Minibinder mutations against a cupin type-2 domain-containing protein

The chemical problem at this site, on a cupin type-2 domain-containing protein, was to fit a helical binder onto a surface made largely of proline-rich loops. Proline offers a small nonpolar ring and has no backbone NH to donate, while the charged side chains, amides and exposed carbonyls around it need partners if they lose their water.

The target sequence was: MAELIKVGEMQLRFLRTKYDTSGALDMFEVVIPPNSRMPVPHHHRDWEETIYGLEGVITWTVAGKRIEIKPRDDLFIPRGVVHGFVNETQAIAKMLCVLTPGVLGPEFFREMAIAIGGPAPPDPARMGEIMKCHGLIPAPS

The starting minibinder, 63 residues long, was: MTTEEKYEKYKAYYRKAYAYFQKAKAAGGEDAVMYNYIARYFYDKAFYYLKKAIIELQERANQ

Predicted structure:
Amino acid sequence: MAELIKVGEMQLRFLRTKYDTSGALDMFEVVIPPNSRMPVPHHHRDWEETIYGLEGVITWTVAGKRIEIKPRDDLFIPRGVVHGFVNETQAIAKMLCVLTPGVLGPEFFREMAIAIGGPAPPDPARMGEIMKCHGLIPAPS
Amino acid sequence: MTTEEKYEKYKAYYRKAYAYFQKAKAAGGEDAVMYNYIARYFYDKAFYYLKKAIIELQERANQ
């Protein structure tokens, strides 16, 4: 059974992890409601990310360039490249994410799910520590 | 602006954004469109200050 993790308003469905692929990859779907976004643009220290659009339109920024991902569009993000995303539309969007190699795992999202929830603003110190521990590096100012 | 002032702006903008986002979900239709635009404005401001706060905290921890 796929693990479901809710981070803020977004829902992740883990299909494959580093545990069942011997570290080859992590693979999950993300459901992204209107205005939901990556809260802190960042780059990855130890993995690449591949995105495949499933539903709706997701606006990405990759190395400062704006890119809209529609169904069946793909996007490759090399490690070290700053990126972020937001659903700027009024409809639900969905994407498939593949992380190679499988280093991050579901642990990061479980920890962020605890840190991000309900009406209270997430604590920046806790978010920063979780990101640092898992190799997500915030964009420089 | 001090780190504390950035935290307060982040929190204030986040709370406003969240409230309008919830209004959008409840309203539907054209009212939801307007509430989502207002929520986006405040989310943009909140997350600008969130990133600044995280970076400052990480820089301090590395000193």

Binder helix 1 lay mainly along the target's G118 to P124 stretch. Helix 2 ran from a polar patch around target N35, past V40, toward P138. Each step made one mutation in the template, meaning the best design up to that point. Structures and binding effects alike were computed, not measured.

Step 1. F47Q, in the middle of helix 2, was predicted to be very harmful. The phenylalanine had rested against target R37 and P39, and with glutamine the binder could not be placed reliably. A flexible polar amide was probably a poor substitute for a flat ring against arginine and proline.

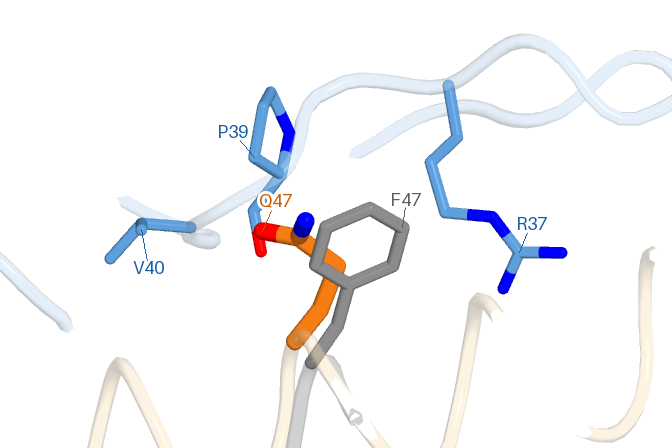
F47Q laid onto the template's pose near target R37, P39 and V40, with the old side chain in gray, the new one in orange and target residues in blue. Dashes in these pictures mark polar contacts in a single prediction; a bond that most other predictions lack is treated as absent in the text.

Step 2. N62G, at the far end of helix 2, left predicted affinity about the same, and the template was kept. The asparagine had hydrogen-bonded to target K132, whereas glycine made no lasting contact. A bond between a chain end and a flexible lysine was presumably worth little in competition with water.

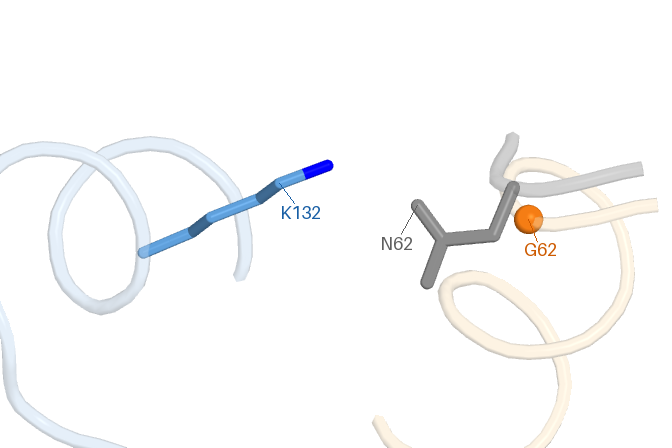
N62G beside target K132.

Step 3. With V33E, early in helix 2, predicted affinity decreased. Both side chains leaned on target Q90, although the distant binder I54 lost its contact with target G128. Putting a charge where a nonpolar group had been may have carried a desolvation cost that no new hydrogen bond repaid.

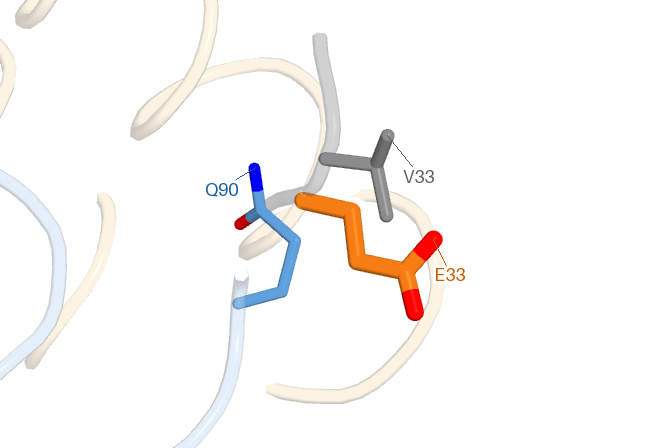
V33E beside target Q90.

Step 4. L50M in helix 2 was predicted to be harmful. Leucine had bridged target V40, P124 and M127, and the methionine variant gave no dependable binding mode. Since both residues are hydrophobic, leucine's branched shape and lower flexibility likely mattered here.

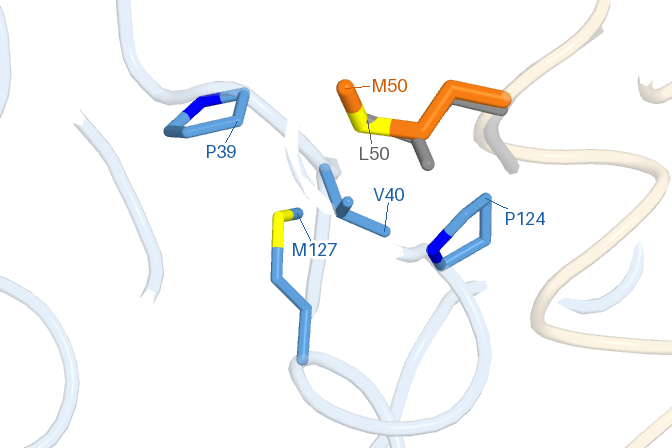
L50M among target P39, V40, P124 and M127.

Step 5. K51P in helix 2 increased predicted affinity, and this variant became the template. Lysine had lain against target V40, while proline met target P41. Nearby, binder L50 gained target P39, binder I54 exchanged target G128 for P138, and binder I55 reached target A139. Farther off, binder N36 lost one hydrogen bond to target N35. Proline usually strains a helix, but here a local adjustment may have seated the neighboring hydrophobic residues better against the loops.

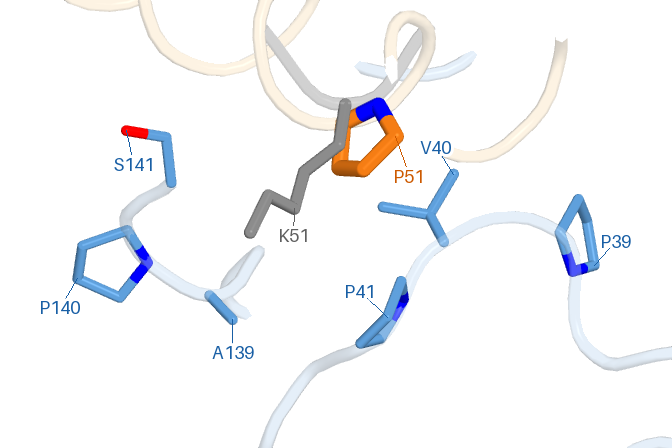
K51P with target P39, V40, P41, A139, P140 and S141.

Step 6. R40F in helix 2 gave much lower predicted affinity than the new template. Arginine had hydrogen-bonded to target N35 and the backbone of target E88 while lying against both. No trustworthy complex emerged with phenylalanine, which suggested that this polar patch needed hydrogen-bond donors more than bulk.

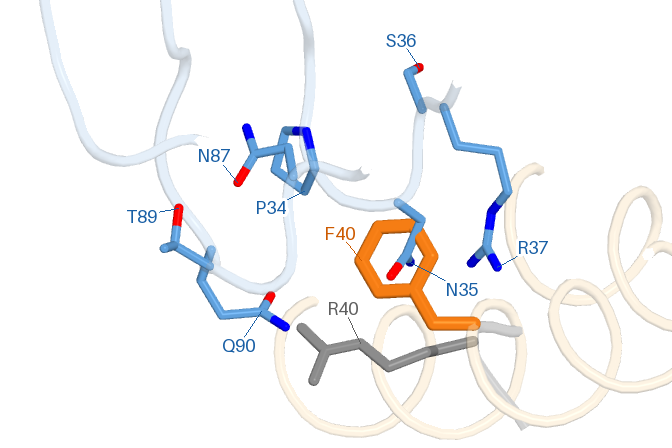
R40F laid onto the template's pose near target P34, N35, R37, N87, T89 and Q90.

Step 7. Y43Q in helix 2 was predicted to be harmless, but it brought no gain and was not carried forward. Tyrosine had only grazed target N35 and R37, whereas glutamine bonded to the N35 backbone and settled against R37. Elsewhere the binder gained contacts with target G118 and G128, but lost others with target E9, Q90 and N35. The changes apparently cancelled out.

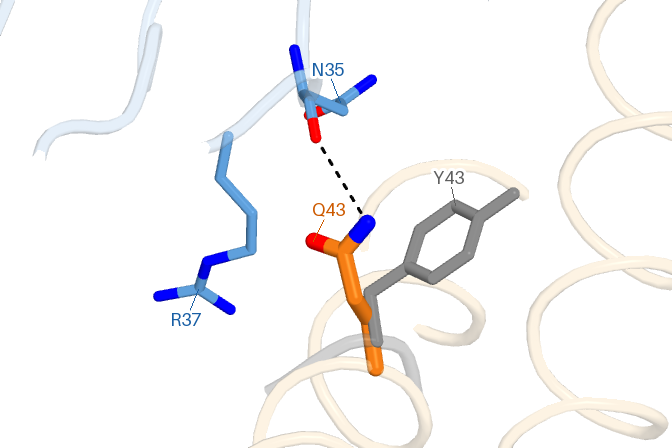
Y43Q next to target N35 and R37.

Step 8. Y18L in helix 1 sharply decreased predicted affinity. Tyrosine had covered target P119, which leucine hardly reached. Aromatic faces pair well with the ring C-H groups of proline, and the shorter aliphatic side chain probably lacked both that interaction and the necessary reach.

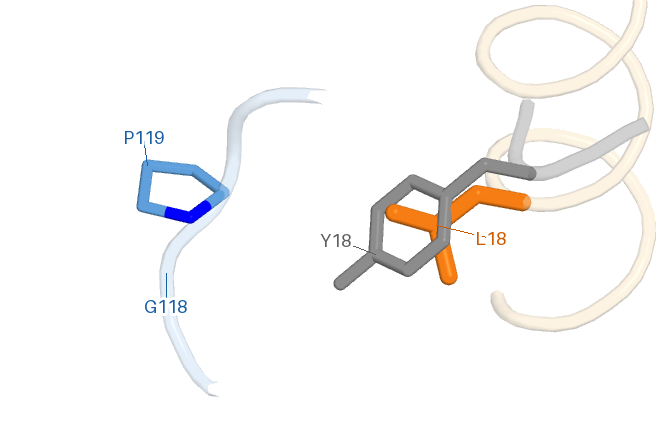
Y18L next to target G118 and P119.

Step 9. F21N in helix 1 was predicted to be helpful, and it joined K51P in the template. Phenylalanine had pressed against target E9. Asparagine only brushed target E9 and P34, and binder Y18 picked up a contact with target G118. A small polar residue may have let the glutamate stay better hydrated, or allowed helix 1 to settle closer to the loop.

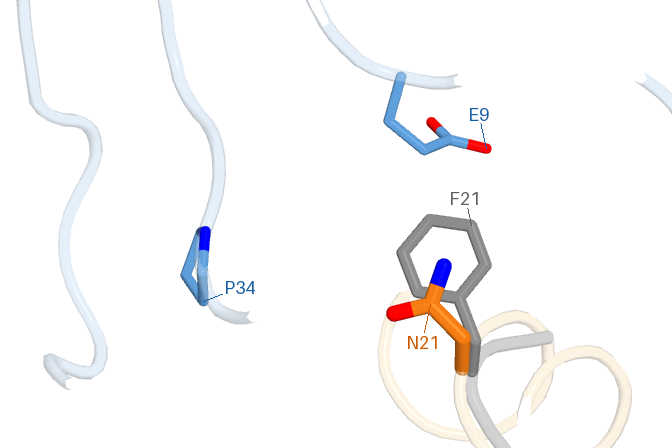
F21N near target E9 and P34.

Step 10. F47R in helix 2 made predicted affinity far lower. Without the ring that had covered target R37 and P39, the model found no convincing placement. Repulsion from R37 could have contributed, but neutral glutamine had also fared badly, so loss of the ring was the likelier shared cause.

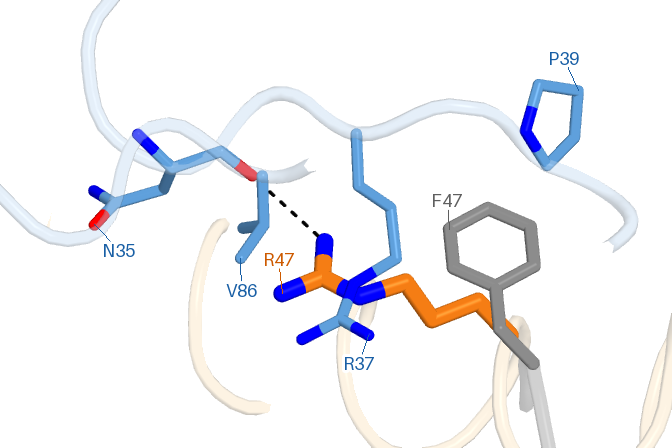
F47R with target N35, R37, P39 and V86.

Step 11. I55F, late in helix 2, was predicted to be harmful. Isoleucine had spanned target P138, A139 and P140, while phenylalanine kept only P140. The larger, rigid ring seemed unable to follow this stretch of chain, so nearby prolines did not guarantee a good site for an aromatic residue.

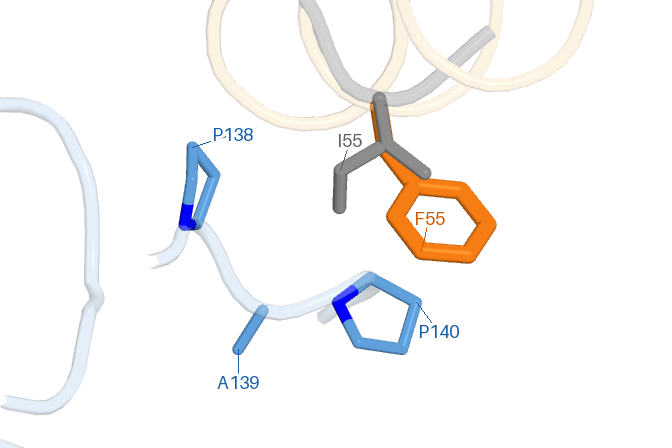
I55F along target P138, A139 and P140.

Step 12. Y14M in helix 1 caused a large decrease in predicted affinity. Tyrosine had lain across target A120, P121 and P122, and the variant's position on the target was uncertain. Methionine kept nonpolar character but presumably could not replace a broad, flat surface over consecutive prolines.

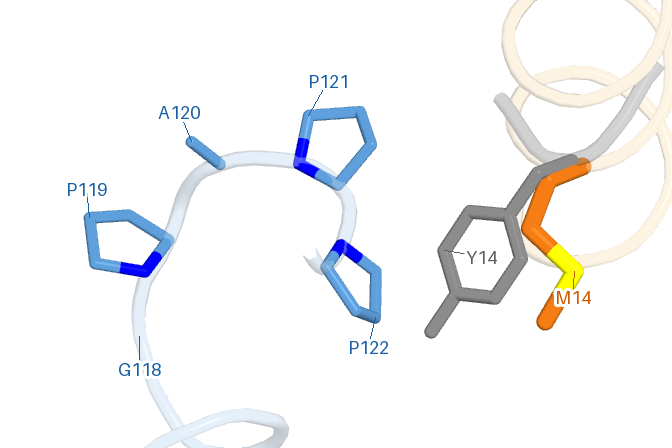
Y14M beside the target loop from G118 to P122.

Step 13. Y14I, at the same position, was predicted to be very harmful. Of the tyrosine's partners, isoleucine retained only target P121. Binder Y10 also lost its backbone hydrogen bond to target P122 and its contact with target P124, and binder Y18 lost target G118. A new contact between binder I54 and target M127 evidently did not compensate. The tyrosine appeared to help position its neighbors along the loop.

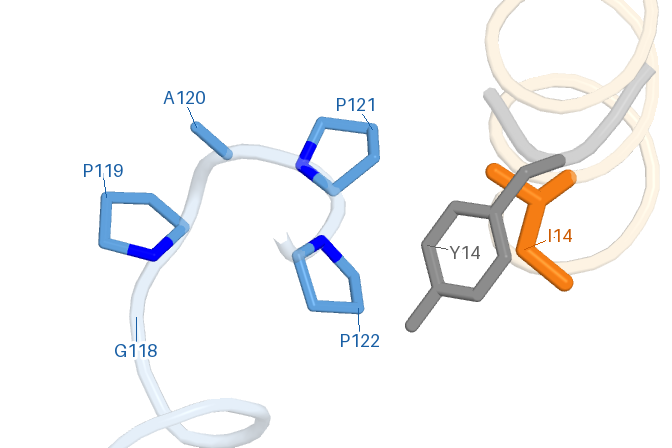
Y14I beside target G118, P119, A120, P121 and P122.

Step 14. With Y14N, predicted affinity was far lower. Asparagine held no stable contact with the target, and binder Y10 lost its hold on target P121, P122 and P124. Binder Y7 took up a bond to the target P122 backbone and binder I54 reached target M127, without rescuing the design. Polarity alone seemed no better a replacement for the ring than hydrophobicity alone.

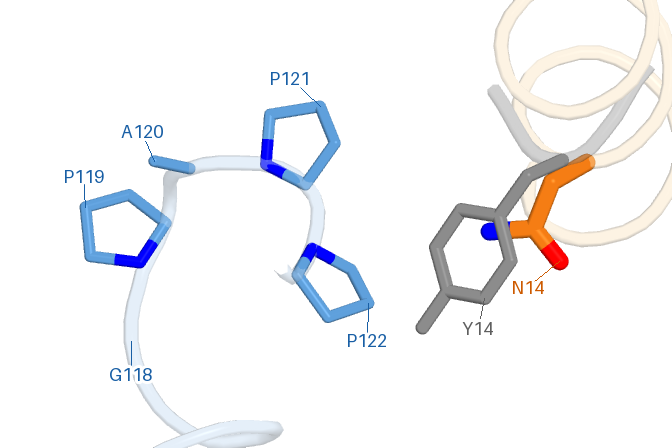
Y14N with target residues G118 through P122.

Step 15. Q58K, near the end of helix 2, was predicted to be strongly harmful. Glutamine had hydrogen-bonded to the backbone of target G128 and rested on target P138, while lysine merely skimmed target I137. Lysine can also donate hydrogen bonds, so the amide's length and geometry probably mattered, and the added charge may have been unwelcome near target K132.

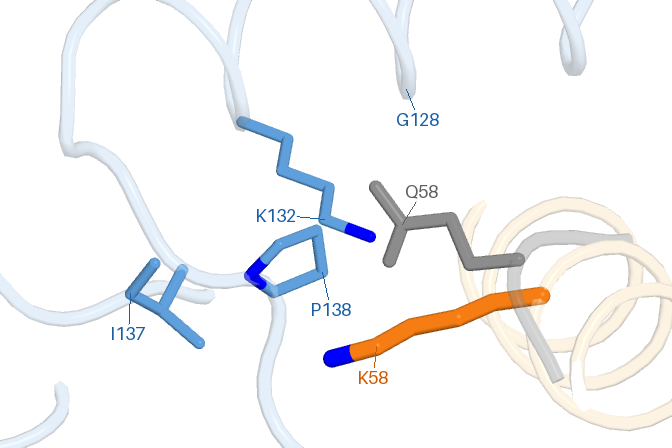
Q58K among target G128, K132, I137 and P138.

Step 16. F47M in helix 2 greatly decreased predicted affinity. Methionine still contacted target R37 and P39, and binder Y14 even gained a hydrogen bond to the target G118 backbone, so the contacts did not explain the result. Taken with the glutamine and arginine variants, it pointed to a need for the aromatic face itself.

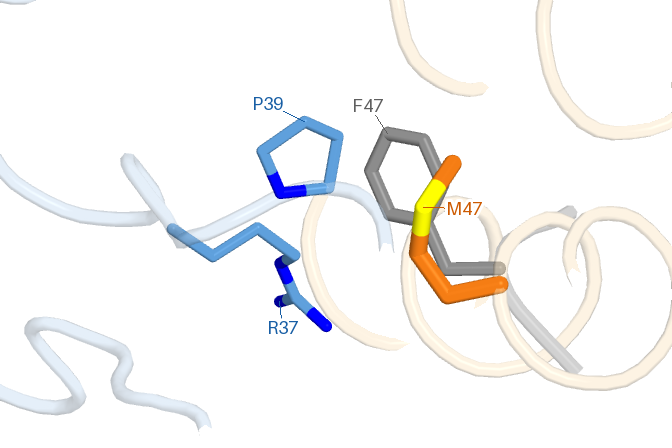
F47M next to target R37 and P39.

Step 17. Y14V in helix 1 was predicted to be severely harmful. Tyrosine had covered target A120 to P122, and valine yielded no reliable complex. As with methionine, isoleucine and asparagine, the simplest reading was that a side chain without a ring could not cover this loop.

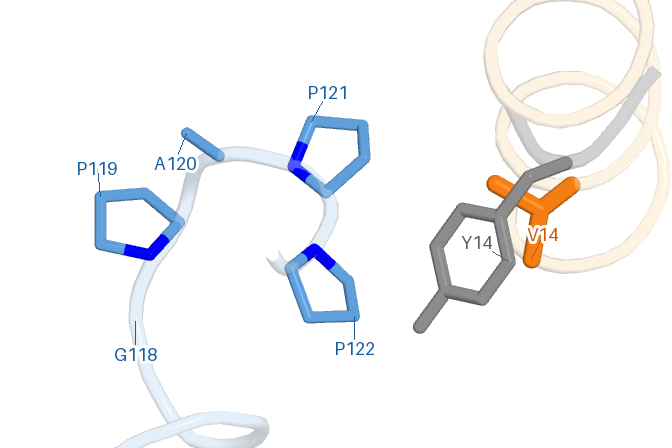
Y14V near the target's G118 to P122 loop.

Step 18. R40E in helix 2 left predicted affinity much lower. Glutamate still touched target N35, but the hydrogen bonds to N35 and the E88 backbone were gone, and binder V33 lost target Q90. Like phenylalanine, a carboxylate has no hydrogen-bond donor, which likely explained both results. Repulsion from target E88 may have added to the cost.

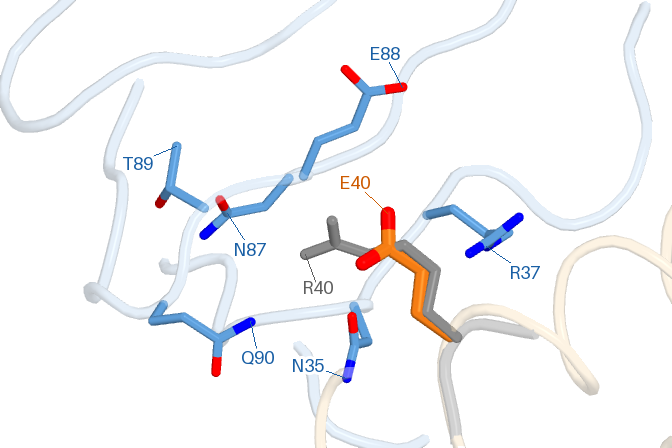
R40E with target N35, R37, N87, E88, T89 and Q90.

Step 19. A53V in helix 2 gave much higher predicted affinity and was taken into the template. Alanine and valine both sat against target P124, so no new partner accounted for the gain. Valine's two extra carbons plausibly filled space around that proline, which binder Y7, Y10, L50, I54 and L57 also surrounded.

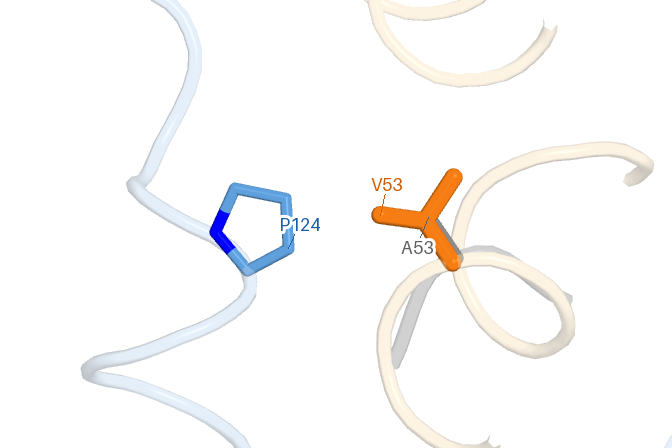
A53V beside target P124.

The best design combined K51P, F21N and A53V. Its predicted affinity was far higher than that of the starting design, and its interface was modelled with confidence.

Its sequence was: MTTEEKYEKYKAYYRKAYAYNQKAKAAGGEDAVMYNYIARYFYDKAFYYLPKVIIELQERANQ

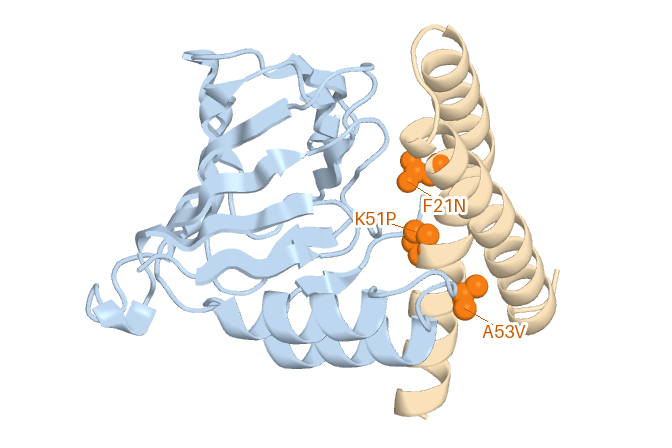
The final complex, with the target in pale blue, the binder in pale orange and the side chains from F21N, K51P and A53V as orange spheres.

Overall, the predictions favored aromatic rings at three binder positions: Y14 over target A120 to P122, Y18 on target P119, and F47 against target R37 and P39. They favored branched aliphatic residues around target P124, notably binder L50 and V53, with binder I55 along target P138 to P140 and binder P51 against target V40 and P41. The polar residues that mattered most were binder R40 and Q58, each hydrogen-bonded to the target backbone. Beside target E9, a small polar residue at binder position 21 was preferred to phenylalanine, while positions 43 and 62 tolerated the mutations tried.

On the same predictions, the things to avoid in a binder were nonaromatic residues at 14, 18 or 47, a side chain without donors at 40, lysine at 58 and glutamate at 33. Even swaps that stayed hydrophobic, methionine at 50 and phenylalanine at 55, were disfavored, which suggested that this surface needed matching shapes as well as nonpolar side chains.